The target was a periplasmic or secreted lipoprotein from Actinomycetes.

Target sequence: MSPAVPTGLSGAAVAKALERGGFEYVSTRGSHAKYRSGERTAIVPLHRSLAPGTLRSILRQANWTVDDLQAHLK

Starting nanobody, numbered sequentially along the chain: EVQLVESGGGLVQPGRSLTLSCAASGFTVSDYFMGWYRQAPGKQRELVAAIIDDVKLYADSVKGRFTISRDNAKNSIYLQMNSLRPEDTALYYCAALDPDSDEYQYWGQGTQVTVSS

A model of the two together, with the target as the first chain:
């Protein structure tokens, strides 16, 4: 079973957390924003509410734990 | 009915500033991914700047020079363009994309910005 992730987070909130964690915006395709820190790249759908699977994928791309995400949420 | 009406374009000398405005009706700008796009002749349309919630995004070519903002009371977004360069010359479009559906997008007719000596 996958570890529990926060529910109800928007793509914008996660994008902001990535920025606080040192990721920089690179580009957008549609409503999907690409962020990069060094060699790590994370694609964030800027949806109003992210599905848990989508959030897990973003964290995996960013090489973040749930704790890392929580530390950068406001 | 949804409308996006751009204004503020014009002919300016390099190094000068312009402010573009986009007034929206038929939807609430704070609910959408709102963006400024531009298209120069013979080039593909490119994102210049976007705003959604408290996130602002900028193309590398305009970072530090352009600022996007939103005024919810006027249901409008703006693009402050400073230190304009000839390569900023393009038709500038305001666009609204529903963040939850790639099927719904609205575009204005565009406002021309020409930067020339």

Every structure and outcome here came from computation, and none was measured in an experiment.

The first trial put tyrosine in place of the binder's Phe33, in CDR1, and phenylalanine in place of its Asp98, in CDR3, and was predicted to reduce affinity sharply from the start. Phe33 had rested against the target's Thr28 and Leu46, while Asp98 had formed a salt bridge with target Arg48. The variant could not be placed reliably on the target. Losing the charge pair was a plausible cause, though either swap could have contributed.

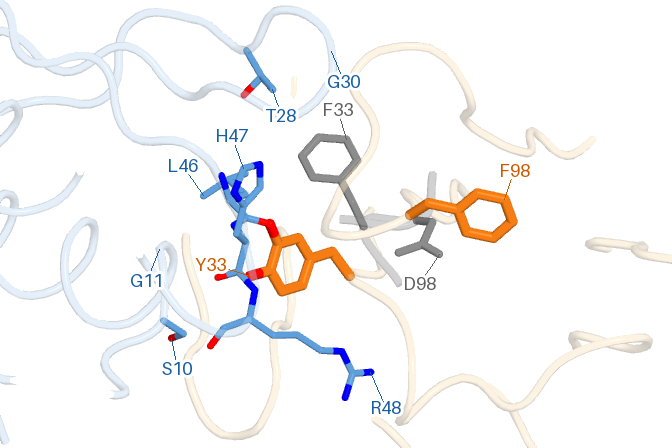
Tyrosine in place of Phe33 and phenylalanine in place of Asp98, with old side chains gray, new ones orange and target residues, including Thr28, Leu46 and Arg48, blue. Dashes in these pictures mark polar contacts in a single prediction; a bond that most other predictions lack is treated as absent in the text.

With histidine in place of Asp100 in CDR3, the binder was expected to bind far worse than the starting design. The aspartate had lain against target Arg48, hydrogen bonding to its backbone and pairing with its charge. No dependable binding geometry emerged for the variant, suggesting that a larger, mostly neutral ring could not stand in for that carboxylate.

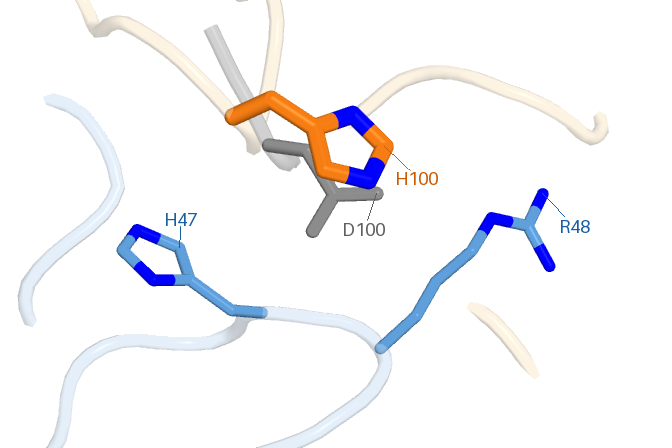
Histidine in place of Asp100, with target His47 and Arg48.

Given alanine in place of Asp54 in CDR2, the binder's modelled grip stayed about the same. A hydrogen bond from the backbone of Asp54 to target Lys16 gave way to a glancing contact. Neither that bond nor the acidic side chain seemed essential, but the swap brought no gain and was not kept.

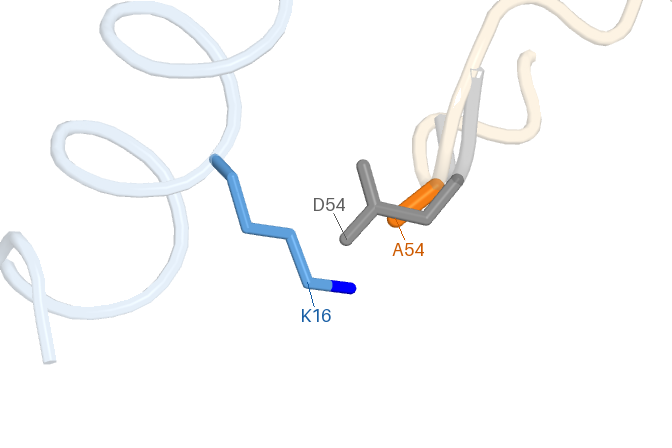
Alanine in place of Asp54, with target Lys16.

Following a swap to lysine in place of Tyr104 in CDR3, predicted affinity increased over the start. Neither side chain made a lasting contact with the target, so the contacts did not explain the gain. Lys104 was carried forward in what became the best design so far.

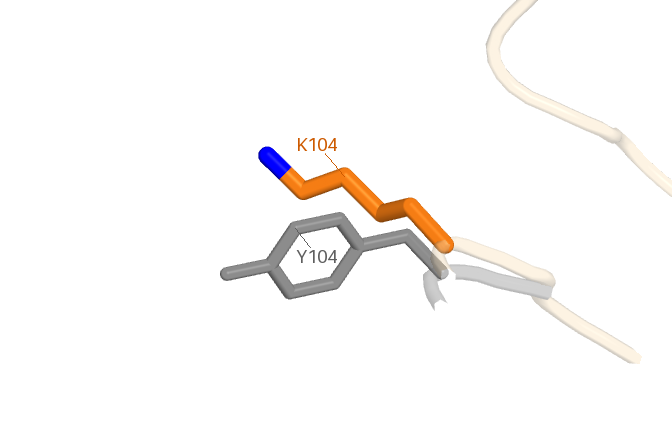
Lysine in place of Tyr104, with no target residue near enough to draw.

Tryptophan in place of Val55 in CDR2 was predicted to reduce affinity greatly compared with the best design so far. The valine had nestled against Ala12 and Lys16 on a target helix, and with tryptophan the complex had no well-defined arrangement. An indole was probably too bulky for a spot where a small aliphatic group already reached the helix.

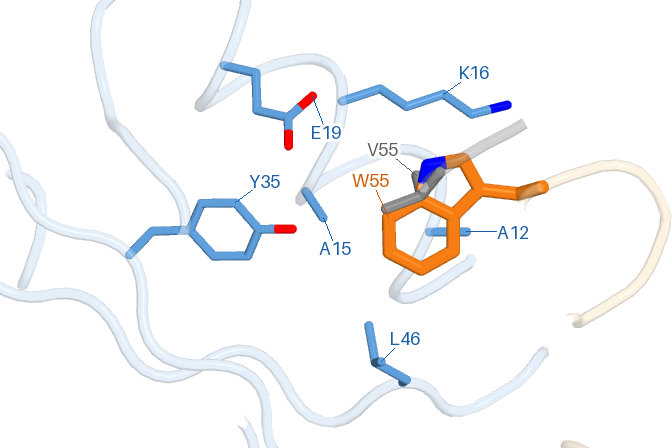
Tryptophan in place of Val55, with target Ala12, Ala15, Lys16 and Glu19.

With isoleucine in place of Leu57 in CDR2, the binder was modelled as binding much worse. Leu57 had leaned on Tyr25 in a target strand, and the variant's position on the target was uncertain. Since the two side chains match in size and are both hydrophobic, shape was the likely issue: isoleucine branches right next to the backbone.

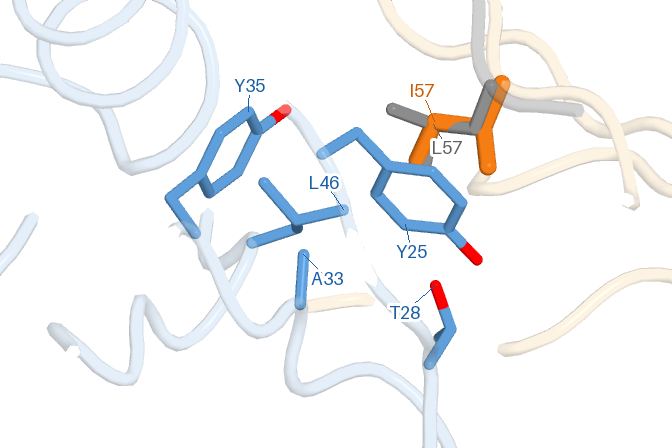
Isoleucine in place of Leu57, with target Tyr25, Tyr35 and Leu46.

When glutamate in place of Asp54 accompanied isoleucine in place of Leu57, the binder's predicted hold loosened severely. In the best design so far, these CDR2 positions had touched target Lys16 and Tyr25, respectively, but the variant gave no trustworthy complex. Isoleucine alone had been enough for such a loss, so all that could be said of the longer acid was that it did not compensate.

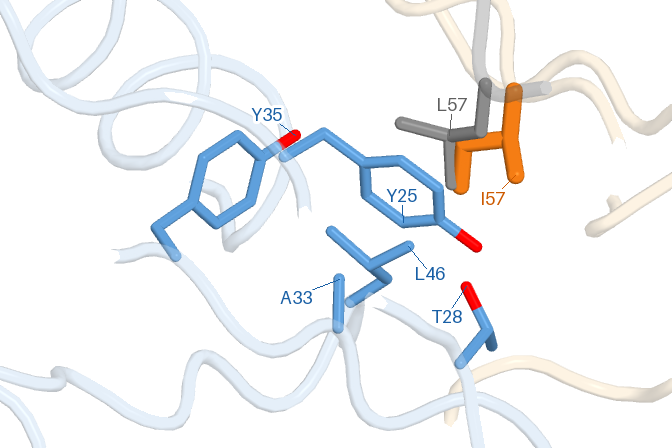
Isoleucine in place of Leu57, one of the paired swaps, with target Tyr25, Tyr35 and Leu46.

After glutamate was put in place of Pro99 in CDR3, computed affinity fell steeply. The proline had sat against target Arg48, between the binder's Asp98 and Asp100. Another acid might have seemed suited to an arginine, yet no reliable pose emerged. Proline's constrained backbone may have mattered more, by positioning the flanking aspartates.

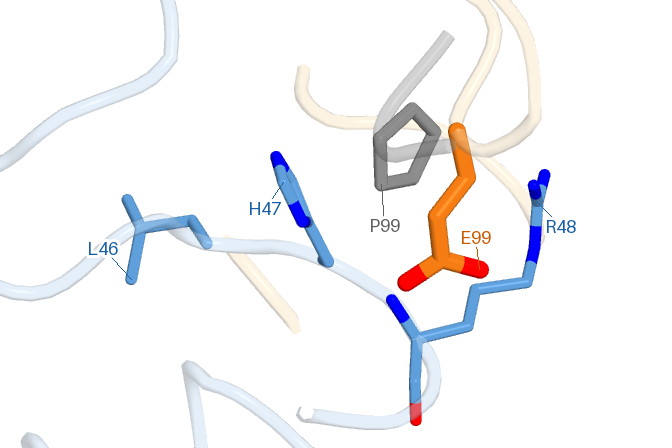
Glutamate in place of Pro99, laid onto the earlier design's pose, with target Leu46, His47 and Arg48.

Tryptophans in place of both Tyr32 in CDR1 and Asp100 in CDR3 were predicted to weaken binding greatly. Tyr32 had only grazed target Arg48, whereas Asp100 had held both its side chain and its backbone. The variant's binding mode was left unresolved. Removing the aspartate was the likelier cause, given the histidine result, but the trial did not separate the swaps.

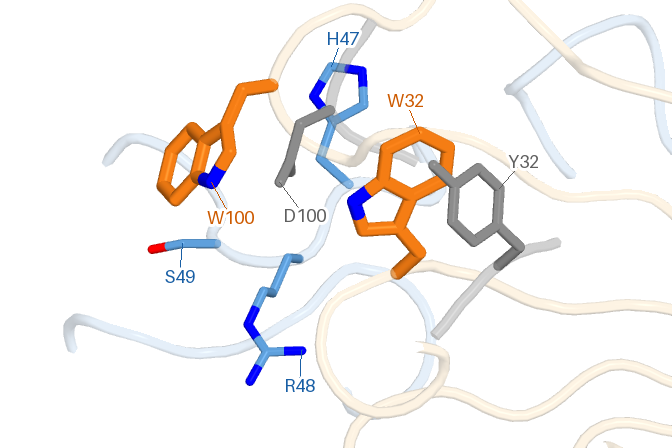
Tryptophans in place of Tyr32 and Asp100, with target His47, Arg48 and Ser49.

With tyrosine in place of Pro99, the binder was expected to bind far worse than the best design so far. An aromatic ring can stack on arginine, but here the proline's contact with target Arg48 gave way to no convincing complex at all. A similar loss from side chains as different as glutamate and tyrosine pointed toward a need for proline's shape.

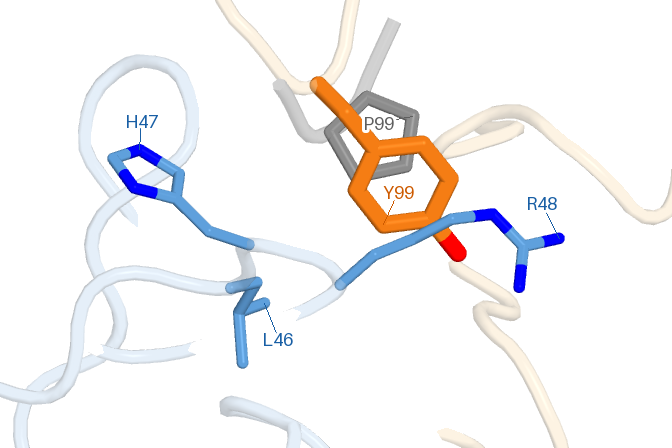
Tyrosine in place of Pro99, with target Leu46, His47 and Arg48.

Once aspartate stood in place of Tyr58 in CDR2, the modelled hold loosened. Both residues only brushed target Tyr25, and the differences lay elsewhere. The backbone of binder Asp54 gained a hydrogen bond to target Lys16, but binder Leu97 lost contact with target Gly30, and binder Asp102 lost its hydrogen bond to target Ser31. The tyrosine may have helped indirectly to seat the nanobody.

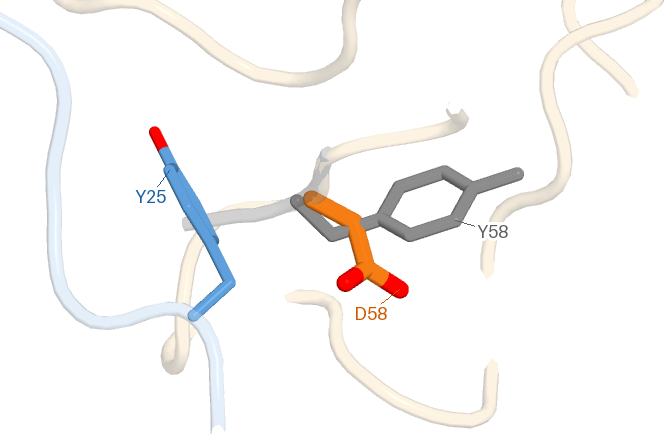
Aspartate in place of Tyr58, with target Tyr25.

Following a swap to glutamine in place of Pro99, predicted affinity decreased, though less than with glutamate or tyrosine. Glutamine still lay against target Arg48, but the binder's neighbouring Asp100 lost its hydrogen bond to that arginine's backbone. This fitted the idea that proline set the geometry of the loop.

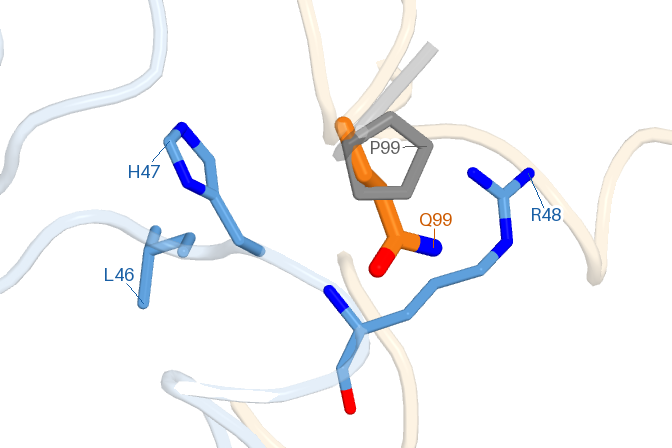
Glutamine in place of Pro99, with target Leu46, His47 and Arg48.

Methionine in place of Leu57 in CDR2, together with arginine in place of Leu97 in CDR3, was predicted to enhance affinity greatly. Met57 kept the contact with target Tyr25 and also reached target Leu46, while Arg97 lay against target Gly30 as the leucine had. Binder Ile52 also picked up a contact with target Ala12. A flexible, unbranched methionine plausibly suited this hydrophobic patch, although neither swap was tested alone. Both joined Lys104 in the best design so far.

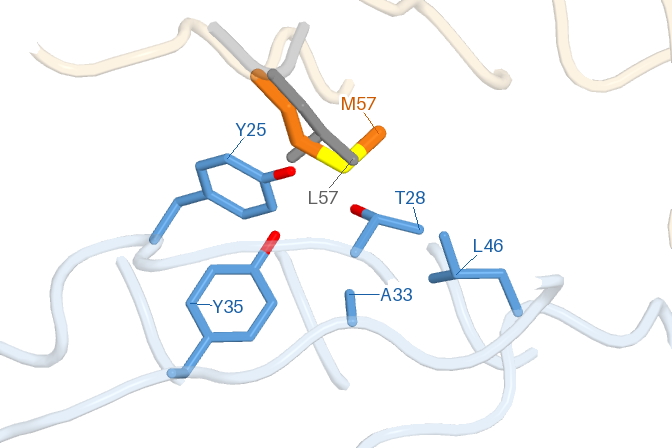
Methionine in place of Leu57, with target Tyr25, Tyr35 and Leu46.

With proline in place of Asp102 in CDR3, the binder was expected to bind about as well as before. A hydrogen bond to target Ser31 became a packing contact. Binder Arg97 traded its packing against target Gly30 for a hydrogen bond to that residue's backbone, and binder Pro99 lost touch with target His47. These exchanges may have roughly cancelled, and Asp102 stayed.

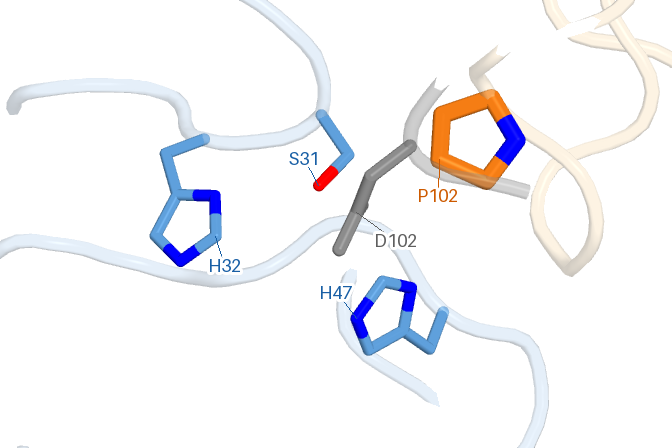
Proline in place of Asp102, with target Ser31, His32 and His47.

Given leucine in place of Phe33 in CDR1, the binder's predicted hold tightened. Leucine kept the contact with target Leu46, so an aromatic ring was apparently unnecessary. Binder Val55 now reached target Ala15, and binder Asp102 gained a hydrogen bond to the backbone of target Ser31, while the binder's Ile52 and Pro99 drew away from target Ala12 and His47, respectively. The smaller side chain perhaps let the surfaces settle together more favorably. Leu33 was carried forward.

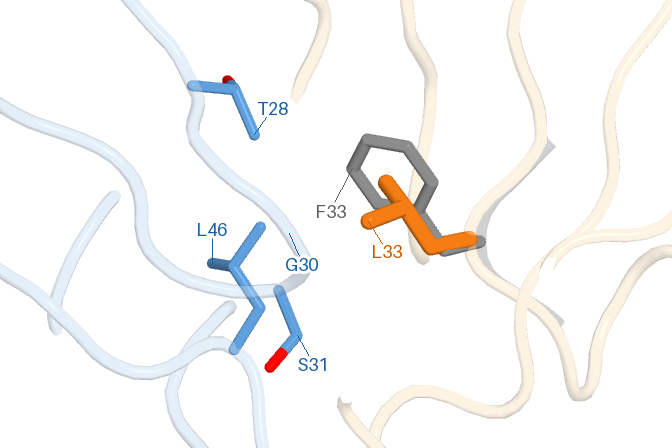
Leucine in place of Phe33, with target Thr28, Gly30, Ser31 and Leu46.

After tyrosines were put in place of Arg97 and Asp100 in CDR3, computed affinity dropped far below that of the best design so far. Tyr97 did not keep the arginine's contacts with target Gly30 and Ser31, and Tyr100 touched target Arg48 without the salt bridge or hydrogen bond. Binder Asp53 paired with that arginine instead, and the binder's Leu33 and Ile52 found new contacts, but its Asp54, Val55 and Lys63 let go of target Lys16, Ala15 and Tyr25, respectively. The whole interface seemed to have shifted, with neither swap isolated as the cause.

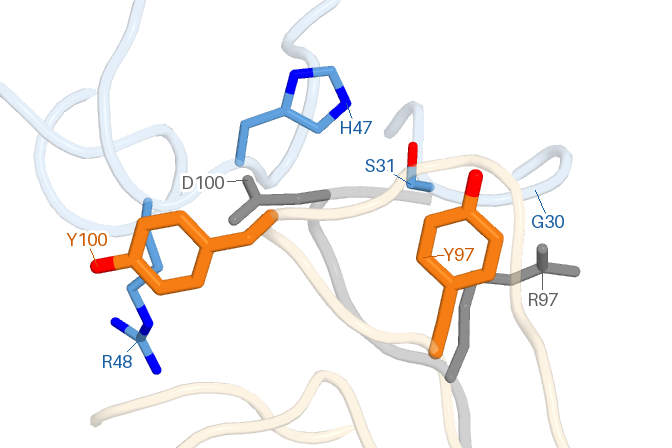
Tyrosines in place of Arg97 and Asp100, with target Gly30, Ser31, His47 and Arg48.

Tryptophan in place of Tyr58 in CDR2, with asparagine in place of Asp98 in CDR3, was predicted to reduce affinity. Trp58 merely skimmed target Tyr25, as the tyrosine had, while the neutral Asn98 lost the salt bridge to target Arg48. Hydrogen bonds from the binder's Lys63 and Asp102 to the target backbone at Tyr25 and Ser31 also disappeared. The missing charge was the simplest explanation, though tryptophan could have contributed.

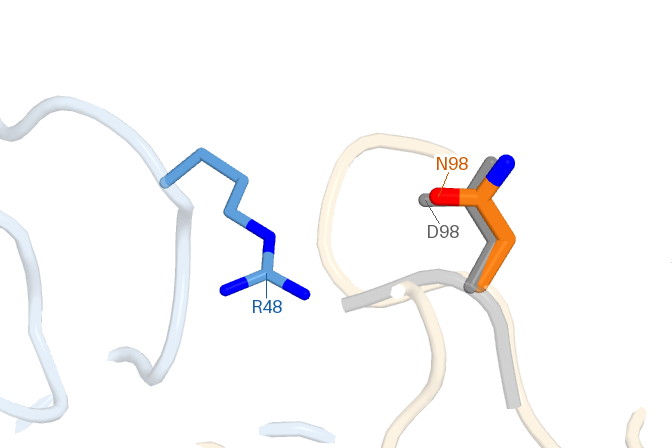
Asparagine in place of Asp98, with target Arg48.

With asparagine in place of Ser101 in CDR3, the binder was modelled as binding about the same. The serine had scarcely reached target Ser31 and the asparagine made no persistent contact, so little seemed to be at stake. The serine was retained.

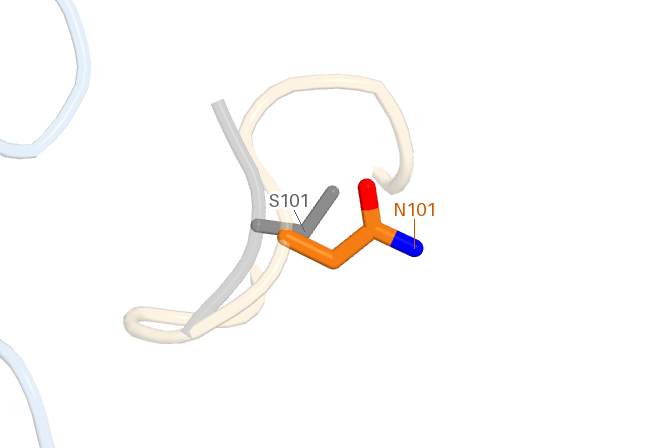
Asparagine in place of Ser101, with no target residue near enough to draw.

The best design overall carried Leu33, Met57, Arg97 and Lys104. It was predicted to bind far better than the starting nanobody, and its interface was modelled with confidence.

Final sequence: EVQLVESGGGLVQPGRSLTLSCAASGFTVSDYLMGWYRQAPGKQRELVAAIIDDVKMYADSVKGRFTISRDNAKNSIYLQMNSLRPEDTALYYCAARDPDSDEKQYWGQGTQVTVSS

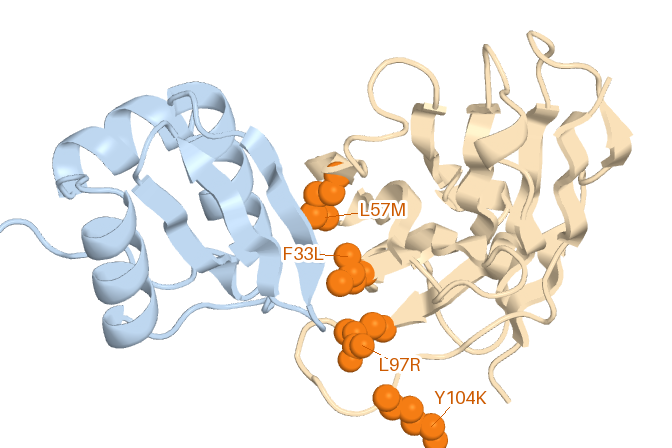
The whole final complex, with the target pale blue, the binder pale orange and the side chains that differ from the start as orange spheres.

Taken together, the predictions favored a binder that met the target's Arg48 with an acidic, constrained stretch of CDR3: Asp98 and Asp100 for salt bridges and Pro99 between them, supported by the backbone of Asp31 in CDR1. The evidence was firmest for Pro99 and Asp100, since Asp98 was only changed alongside other positions. Nearby, the binder's Arg97 and Asp102 covered the target loop at Gly30 and Ser31, where proline served about as well as Asp102.

Elsewhere the predictions favored modest hydrophobic side chains on the binder: Leu33 and Ile52 against target Leu46, Val55 against the target helix, and Met57, which came in together with Arg97, spanning target Tyr25 and Leu46. Framework Lys63 added a hydrogen bond to the backbone of target Tyr25. Lysine was preferred at binder position 104 and tyrosine at 58 despite little or no direct contact, while 54 tolerated alanine and 101 asparagine. The changes to avoid in the binder, by these predictions, were removing the acids facing the target's arginine, replacing the proline between them, and putting tryptophan at 55, isoleucine at 57 or aspartate at 58.